The target is ferrous iron transport protein A.

Target sequence: MMKYTPLPTPTVTSNEPIELSSLSVGDAAVITSVIQDSTMRRLQALGFVPGTAIRVIRRAPLGDPTEYELRGTRISLRKNEARRIRIQLSA

Starting binder sequence: SLEEEIWDTLAAIQYAGDDRDKDRLRRLQSRLKELGNEMAAAPRVSENARYIFAHAREAVEEALSQ

Here is the predicted structure of the unmutated complex.
């Protein structure tokens, strides 16, 4: 039997993890990993850790920052912060 | 809420900067000062609100410098 399960409809074309920054407003996902560096420790304390469900709430007109919701709390990130967070789409 | 007002102000700054509307930008900068005073007087201000406010202040200052 073919293993050609349809590729994801989003921009993901392989098993490469998707960056949080690539999601559109309204998308939901689960965090799979966070690239560790000194700037990301605060975000991990706020709940940006593997297994956490996250949703994109809104984006400022010029594309930065983006507001996310996780665990009932709103947190805004710049694109350069969000690109360090890997996710898997919830659909 | 204060957080929503700050977000709306940030969005307006980005639109006004895109339109190069310096008079609007100066009014929005004054609005941000008022919101900053409200934040200073509030007993609790979310980290999200502080983050958005800082970004809005940077944005309006940059837009006015153009």
């Amino acid at each position: 039997m073919m293993k050609y399960t349809p590729l994801p409809t989003p921009t993901v074309t392989s098993n490469e993890p998707i960056e949080l920054s690539s999601l559109s407003v309204g998308d939901a996902a689960v965090i799979t990993s966070v690239i560790q560096d000194s700037t990301m420790r605060r975000l991990q304390a706020l709940g940006f850790v593997p297994g956490t469900a996250i949703r994109v709430i809104r984006r400022a007109p010029l594309g930065d920052p983006t507001e996310y919701e996780l665990r009932g709390t709103r947190i805004s990130l710049r694109k350069n912060e969000a690109r360090r967070i890997r996710i898997q789409l919830s659909a | 809420s204060l957080e929503e007002e700050i977000w709306d102000t940030l969005a307006a700054i980005q639109y006004a900067g895109d339109d190069r509307d310096k008079d609007r930008l100066r009014r929005l900068q004054s609005r941000l000062k008022e919101l900053g005073n409200e934040m200073a007087a509030a007993p609790r201000v979310s980290e999200n609100a502080r983050y958005i406010f800082a970004h809005a202040r940077e944005a309006v200052e940059e837009a006015l410098s153009q």

All structures and effects described here were computed with a structural model and, though plausible, have not been verified by measurement.

The first step, Y15->R in helix 1 of the binder, gave a predicted gain in affinity and was carried forward. Tyrosine and arginine both rested against target P61, so the contacts did not explain the difference.

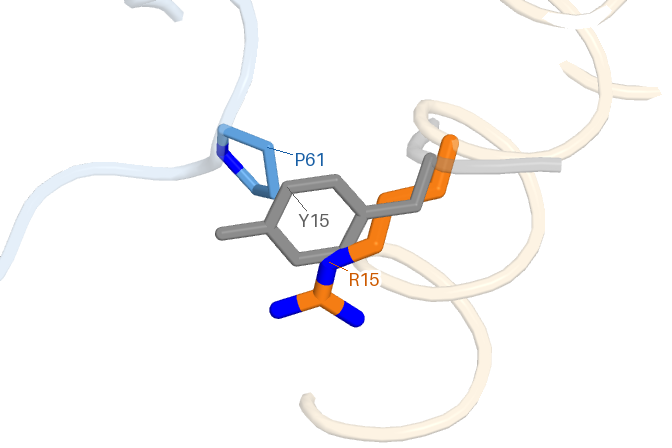
Y15->R beside target P61, with the old side chain in gray, the new one in orange and the target in blue. Each close-up shows one of several predicted models, with close polar atoms joined by dashes; the text counts only contacts that most of the models share.

Q29->R, in helix 2, left predicted affinity essentially unchanged and was not kept. Neither side chain made lasting contact with the target, which probably accounted for the indifference.

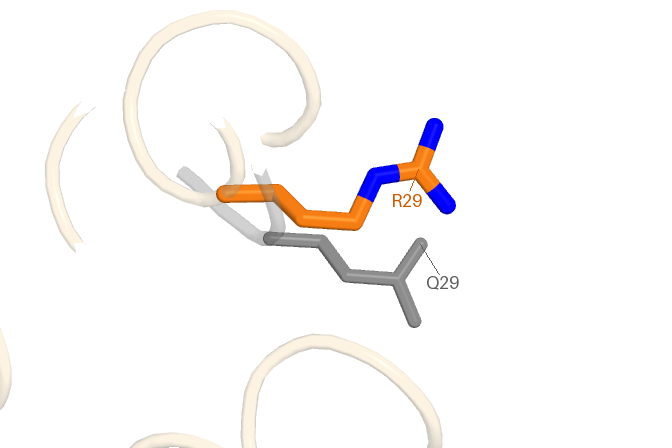
Q29->R, with no target residue near enough to be drawn.

The paired replacement E3->A/K33->E was expected to enhance affinity, and both changes entered the best design so far. In helix 1, E3 had placed its negative charge close to that of target E67, and alanine removed this likely repulsion. Position 33, in helix 2, had no stable contact with the target before or after, while binder H55 gained one with target R78. Relief of repulsion was a reasonable explanation, but neither replacement was tested alone.

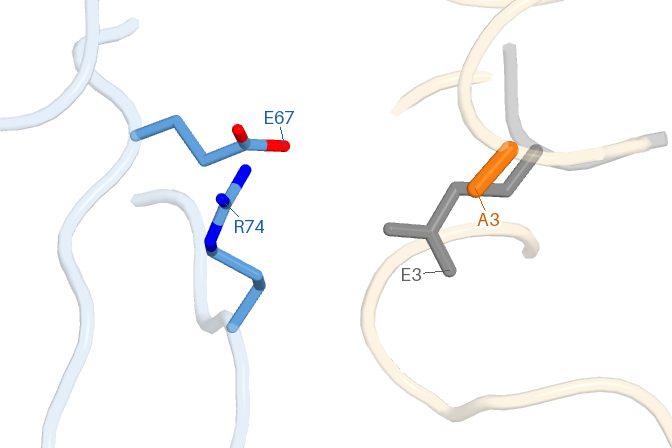
E3->A near target E67 and R74.

W7->S, in helix 1, brought a large predicted loss and was rejected. The tryptophan had spread across target R58, R59, A60, P65 and E67, and with serine the binder could not be placed reliably. A small hydroxyl side chain presumably could not substitute for a broad ring covering both strand and loop residues.

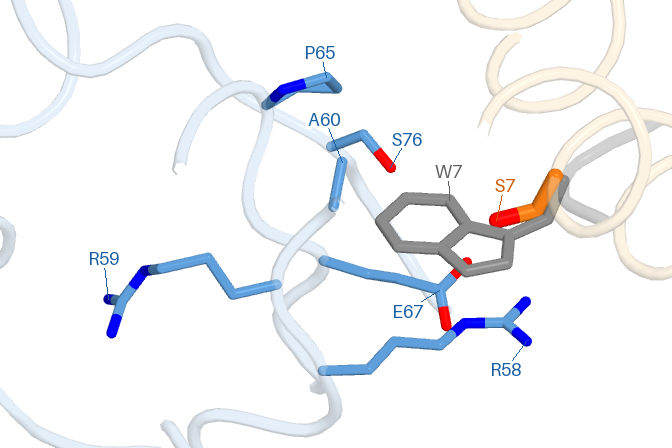
W7->S laid onto the earlier pose, with target R58, R59, A60, P65 and E67.

In helix 3, N48->Y was expected to reduce affinity, so asparagine stayed. Its compact amide had formed hydrogen bonds with target E67 and S76, including the S76 backbone, while lying against R74 and I75. Tyrosine bonded to target R58 and E67 and still touched R74, but gave up I75 and S76. Nearby, binder Y51 exchanged target S76 and L77 for L43 and I75. The larger ring seemed to disturb a close fit along the target strand, at a cost that the new contacts did not repay.

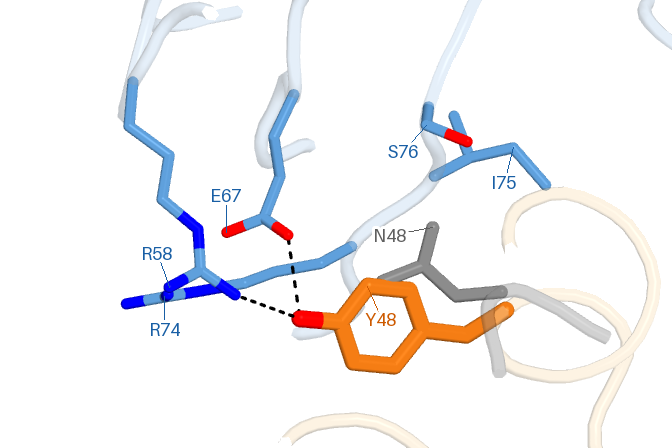
N48->Y among target R58, E67, R74, I75 and S76.

Shortening an acidic side chain in helix 3, E58->D, made no appreciable difference to predicted affinity and was not adopted. The salt bridge to target R78 disappeared, as did the packing of binder H55 against that arginine. These contacts apparently contributed little here, as is common for ion pairs that compete with water.

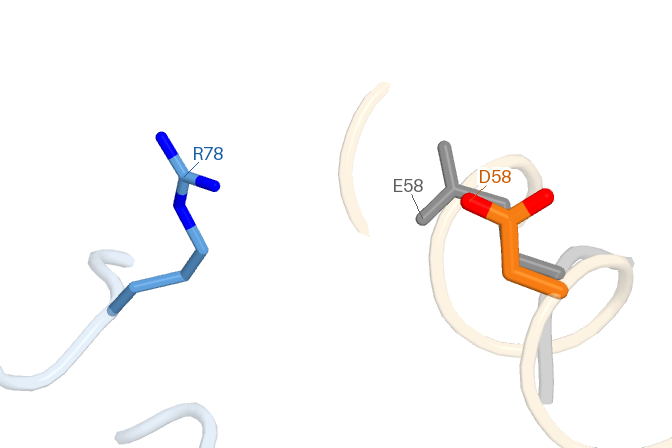
E58->D beside target R78.

A11->I/H55->L produced a predicted loss and was set aside. In helix 1, isoleucine touched target P61 just as alanine had. In helix 3, leucine preserved the histidine's contacts with target P65 and R78 but lacked its hydrogen bond to R78. Binder N48 also lost its bond to target E67, although contacts appeared elsewhere, including a salt bridge from binder D8 to target R58. Either added bulk at position 11 or lost polarity at 55 could have been responsible.

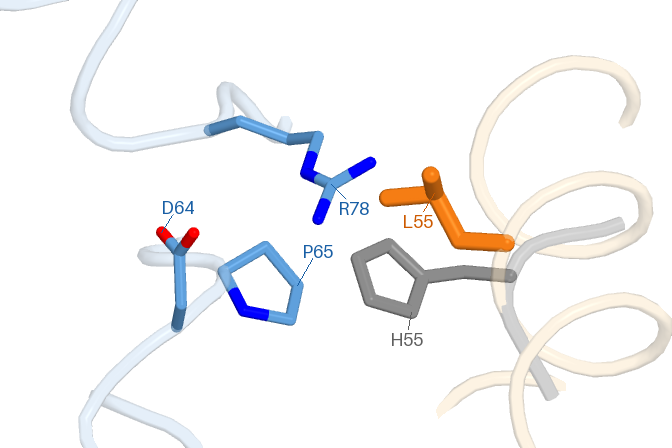
H55->L with target D64, P65 and R78.

The next step, A11->V, was predicted to be neutral, and alanine was retained. Valine also sat against target P61, suggesting room for a small branched side chain but no reward for it. Whether the larger isoleucine had been harmless remained open.

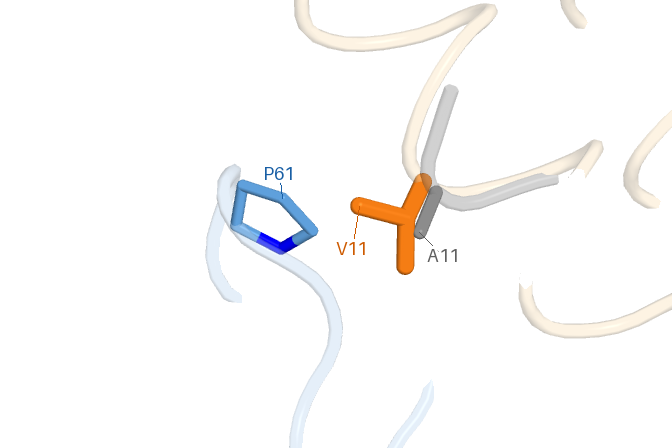
A11->V against target P61.

A large predicted loss followed N48->D, which was discarded. The binder shifted, and residue 48 left its hydrogen-bonding partners for target A45. The salt bridge from binder E4 to target R58 was lost, along with the bond from binder Q14 to the target L62 backbone and the contact of binder R15 with target P61. Aspartate resembles asparagine in shape, but its side chain cannot donate a hydrogen bond, and its charge was probably unwelcome beside target E67.

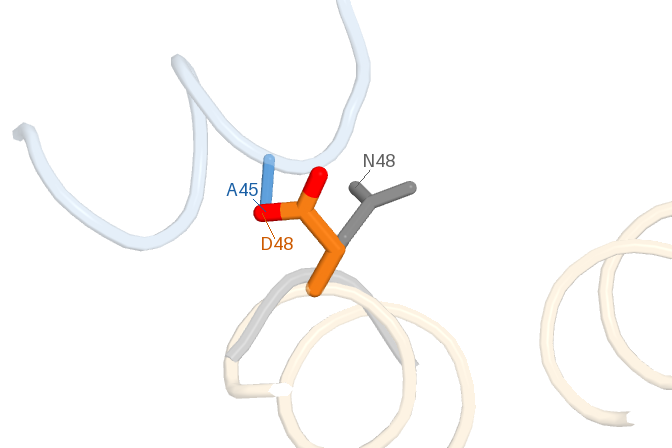
N48->D with target A45, the old binder laid onto the new pose.

N48->R was expected to reduce affinity sharply and was also dropped. The binder adopted a different pose, with the arginine against target A45 and near the like charge of target R71. A positive side chain might have seemed a match for target E67, but this long one apparently could not reproduce the geometry of the short amide.

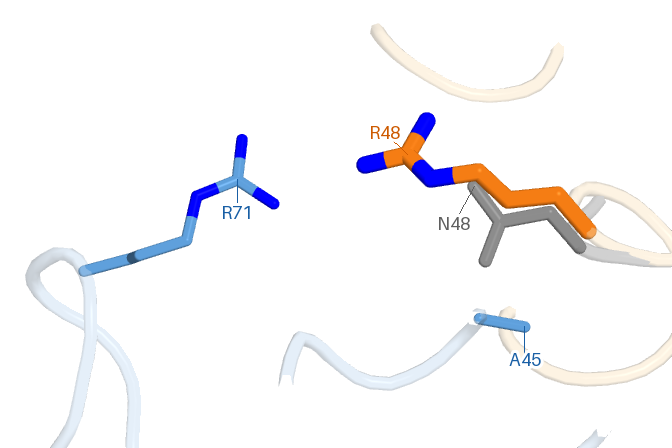
N48->R with target A45 and R71, the old binder laid onto the new pose.

With N48->L, the predicted loss was again large, and asparagine remained. No dependable binding arrangement emerged. Leucine is roughly the size of asparagine but offers no polar group to target E67 or S76. Together, the variants at this position pointed to a need for a small, neutral side chain able to form hydrogen bonds.

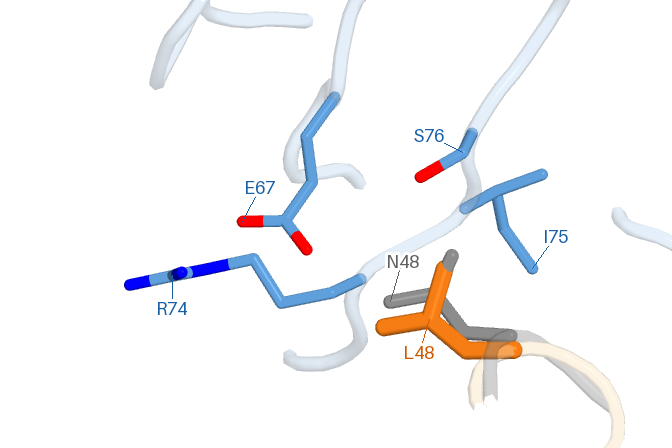
N48->L laid onto the earlier pose, with target E67, R74, I75 and S76.

Y51->F/I52->F, in helix 3, caused a large predicted loss and was not kept. Y51 had lain against target S76 and L77 and formed hydrogen bonds with E81 and the R78 backbone, whereas binder I52 had only grazed target E67 and S76. The variant had no well-defined position on the target. Removal of the tyrosine hydroxyl, crowding by a ring at 52, or both might have been the cause.

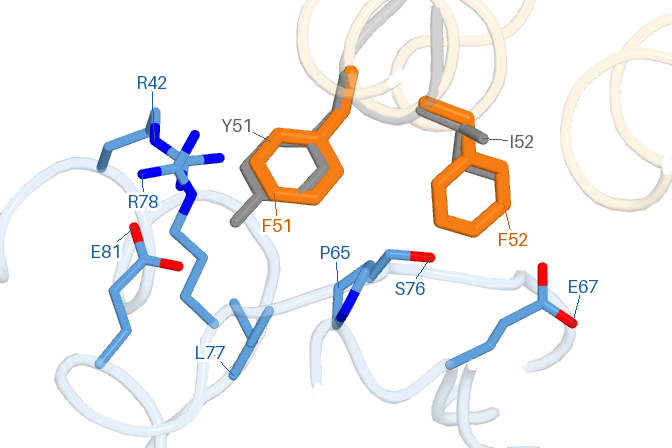
Y51->F/I52->F laid onto the earlier pose, with target E67, S76, L77, R78 and E81.

Predicted affinity held about level with D18->L in helix 1, leaving the best design so far unaltered. Leucine turned a glancing contact with target L62 into a fuller nonpolar one, while binder H55 lost its hydrogen bond to target R78. The two effects may have cancelled, or both may have been minor.

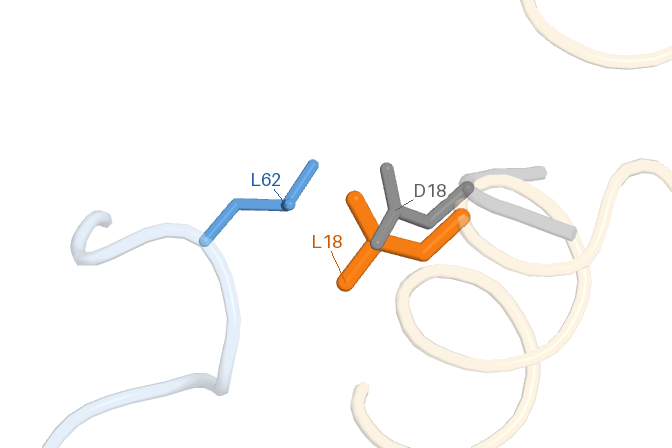
D18->L beside target L62.

Q14->W, also in helix 1, was expected to reduce affinity greatly and was rejected. Glutamine had fitted against target P61 and L62 and formed hydrogen bonds to the backbone of L62 and D64. With tryptophan, the placement of the binder became uncertain, probably because a bulky, rigid ring could not meet those backbone groups in the same way.

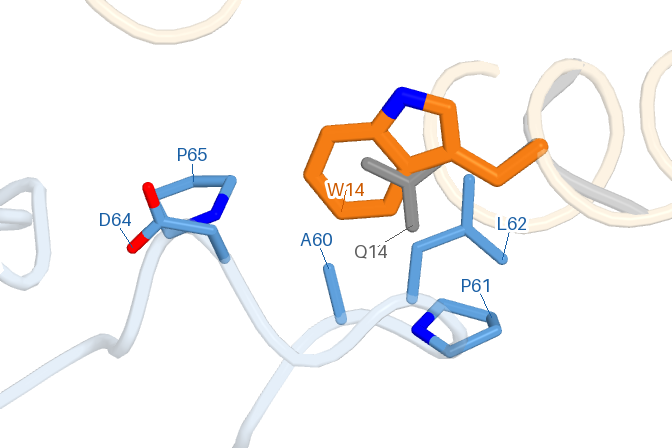
Q14->W laid onto the earlier pose, with target P61, L62 and D64.

Combining Q14->N/I52->F led to a large predicted loss, and neither replacement was retained. The model found no convincing complex. Asparagine keeps the amide but is one methylene shorter, so it may have fallen short of the target loop backbone. However, I52->F had also been part of an earlier large loss, and the effect could not be assigned to position 14 alone.

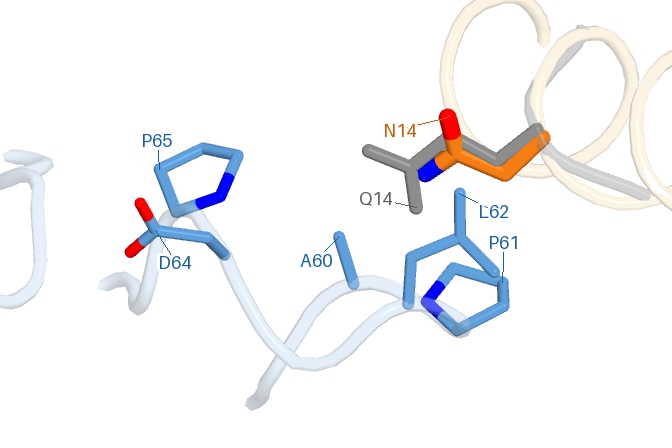
Q14->N laid onto the earlier pose, with target P61, L62 and D64.

A59->D, in helix 3, yielded a predicted gain and joined the best design so far. Alanine had made no persistent contact, whereas aspartate formed a salt bridge with target R78 alongside binder E58. The neighbouring contacts also changed: binder E47 reached target L46, and binder Y51 gained target L43 and L46 while losing S76 and its bond to the R78 backbone. Binder W7 lost touch with target P65. The added charge pairing was the likely benefit, perhaps helped by the new contacts with the target's helical leucines.

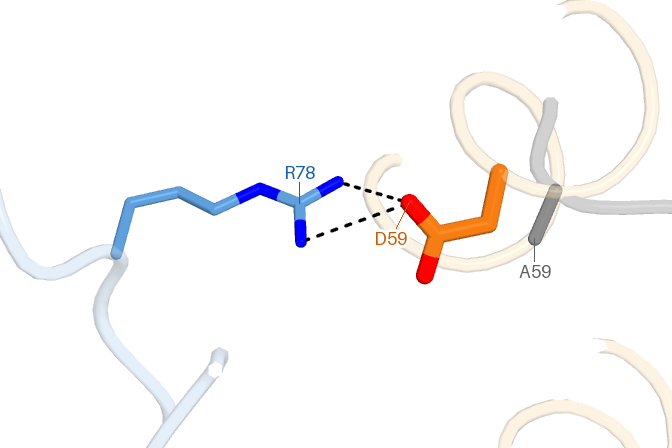
A59->D beside target R78.

Q14->D/D18->S was expected to reduce affinity and was not carried forward. Aspartate at 14 kept the contacts with target P61 and L62 and the hydrogen bond to the L62 backbone, but lost the bond to D64. Serine at 18, like its predecessor, only brushed target L62. The missing bond and a new negative charge near target D64 offered a plausible explanation, although the two replacements were not separated.

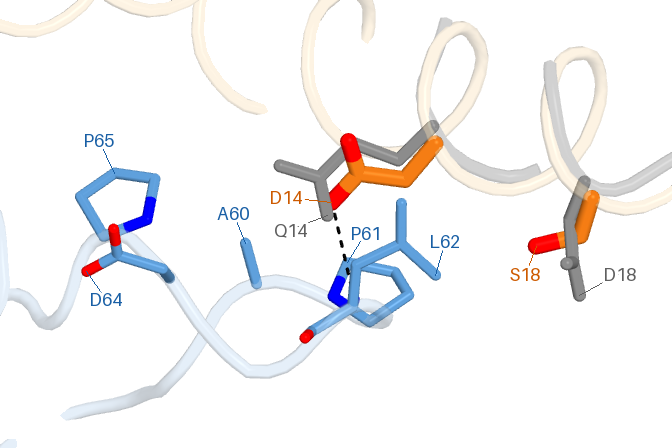
Q14->D/D18->S with target P61, L62 and D64.

For Q14->A/D59->E, the result was a large predicted loss, and the pair was discarded. No reliable bound structure was obtained. Alanine removed the amide that had held the target loop, while glutamate kept the charge that had paired with target R78 but extended its reach. The other variants at 14 made that position the stronger suspect, without excluding a cost at 59.

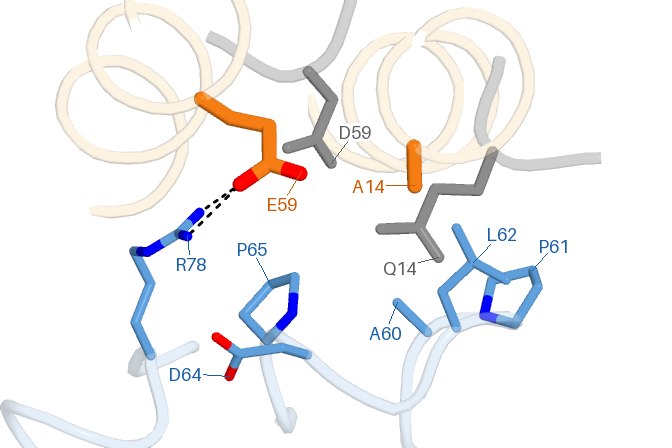
Q14->A/D59->E laid onto the earlier pose, with target P61, L62, D64 and R78.

The highest-ranked design of the series carried E3->A/Y15->R/K33->E/A59->D. It showed a large predicted gain over the start, and its interface was modelled with confidence.

Final binder sequence: SLAEEIWDTLAAIQRAGDDRDKDRLRRLQSRLEELGNEMAAAPRVSENARYIFAHAREDVEEALSQ

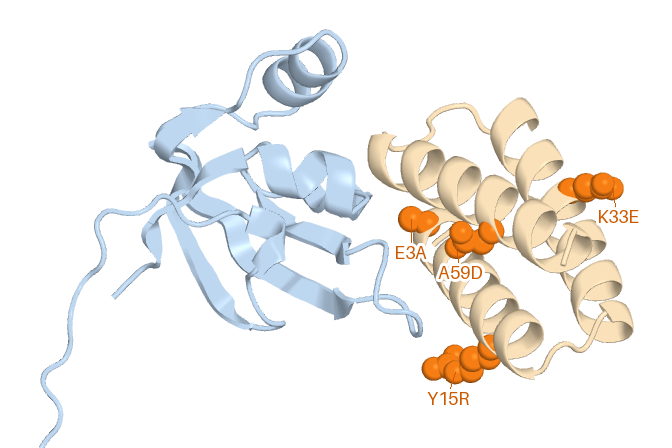
The final complex, with the target in pale blue, the binder in pale orange and the side chains that differ from the start as orange spheres.

Overall, the predictions favored a binder that engaged this target through helices 1 and 3. Helix 1 called for a broad aromatic side chain at 7, lying over target R58 to A60 and E67, and for glutamine at 14, reaching the backbone of target L62 and D64. Around these, binder L10 covered target P65, while alanine or valine at 11 and arginine at 15 met target P61. Binder E4 paired with target R58.

In helix 3, the clearest preference was for asparagine at 48, bonded to target E67 and S76. The favored design also kept tyrosine at 51 against target L43, L46, I75 and L77, and histidine at 55 beside target P65, S76 and R78. Acidic residues faced target R78, with aspartate at binder position 59 improving on alanine.

The predictions argued against shrinking binder W7 to serine, putting charged, bulky or nonpolar side chains at 48, or putting a large ring at 14. Less certainly, because the evidence came from paired replacements, they also discouraged shorter side chains at 14, phenylalanine at 51 and 52, isoleucine at 11 combined with leucine at 55, and an acid at position 3 close to target E67.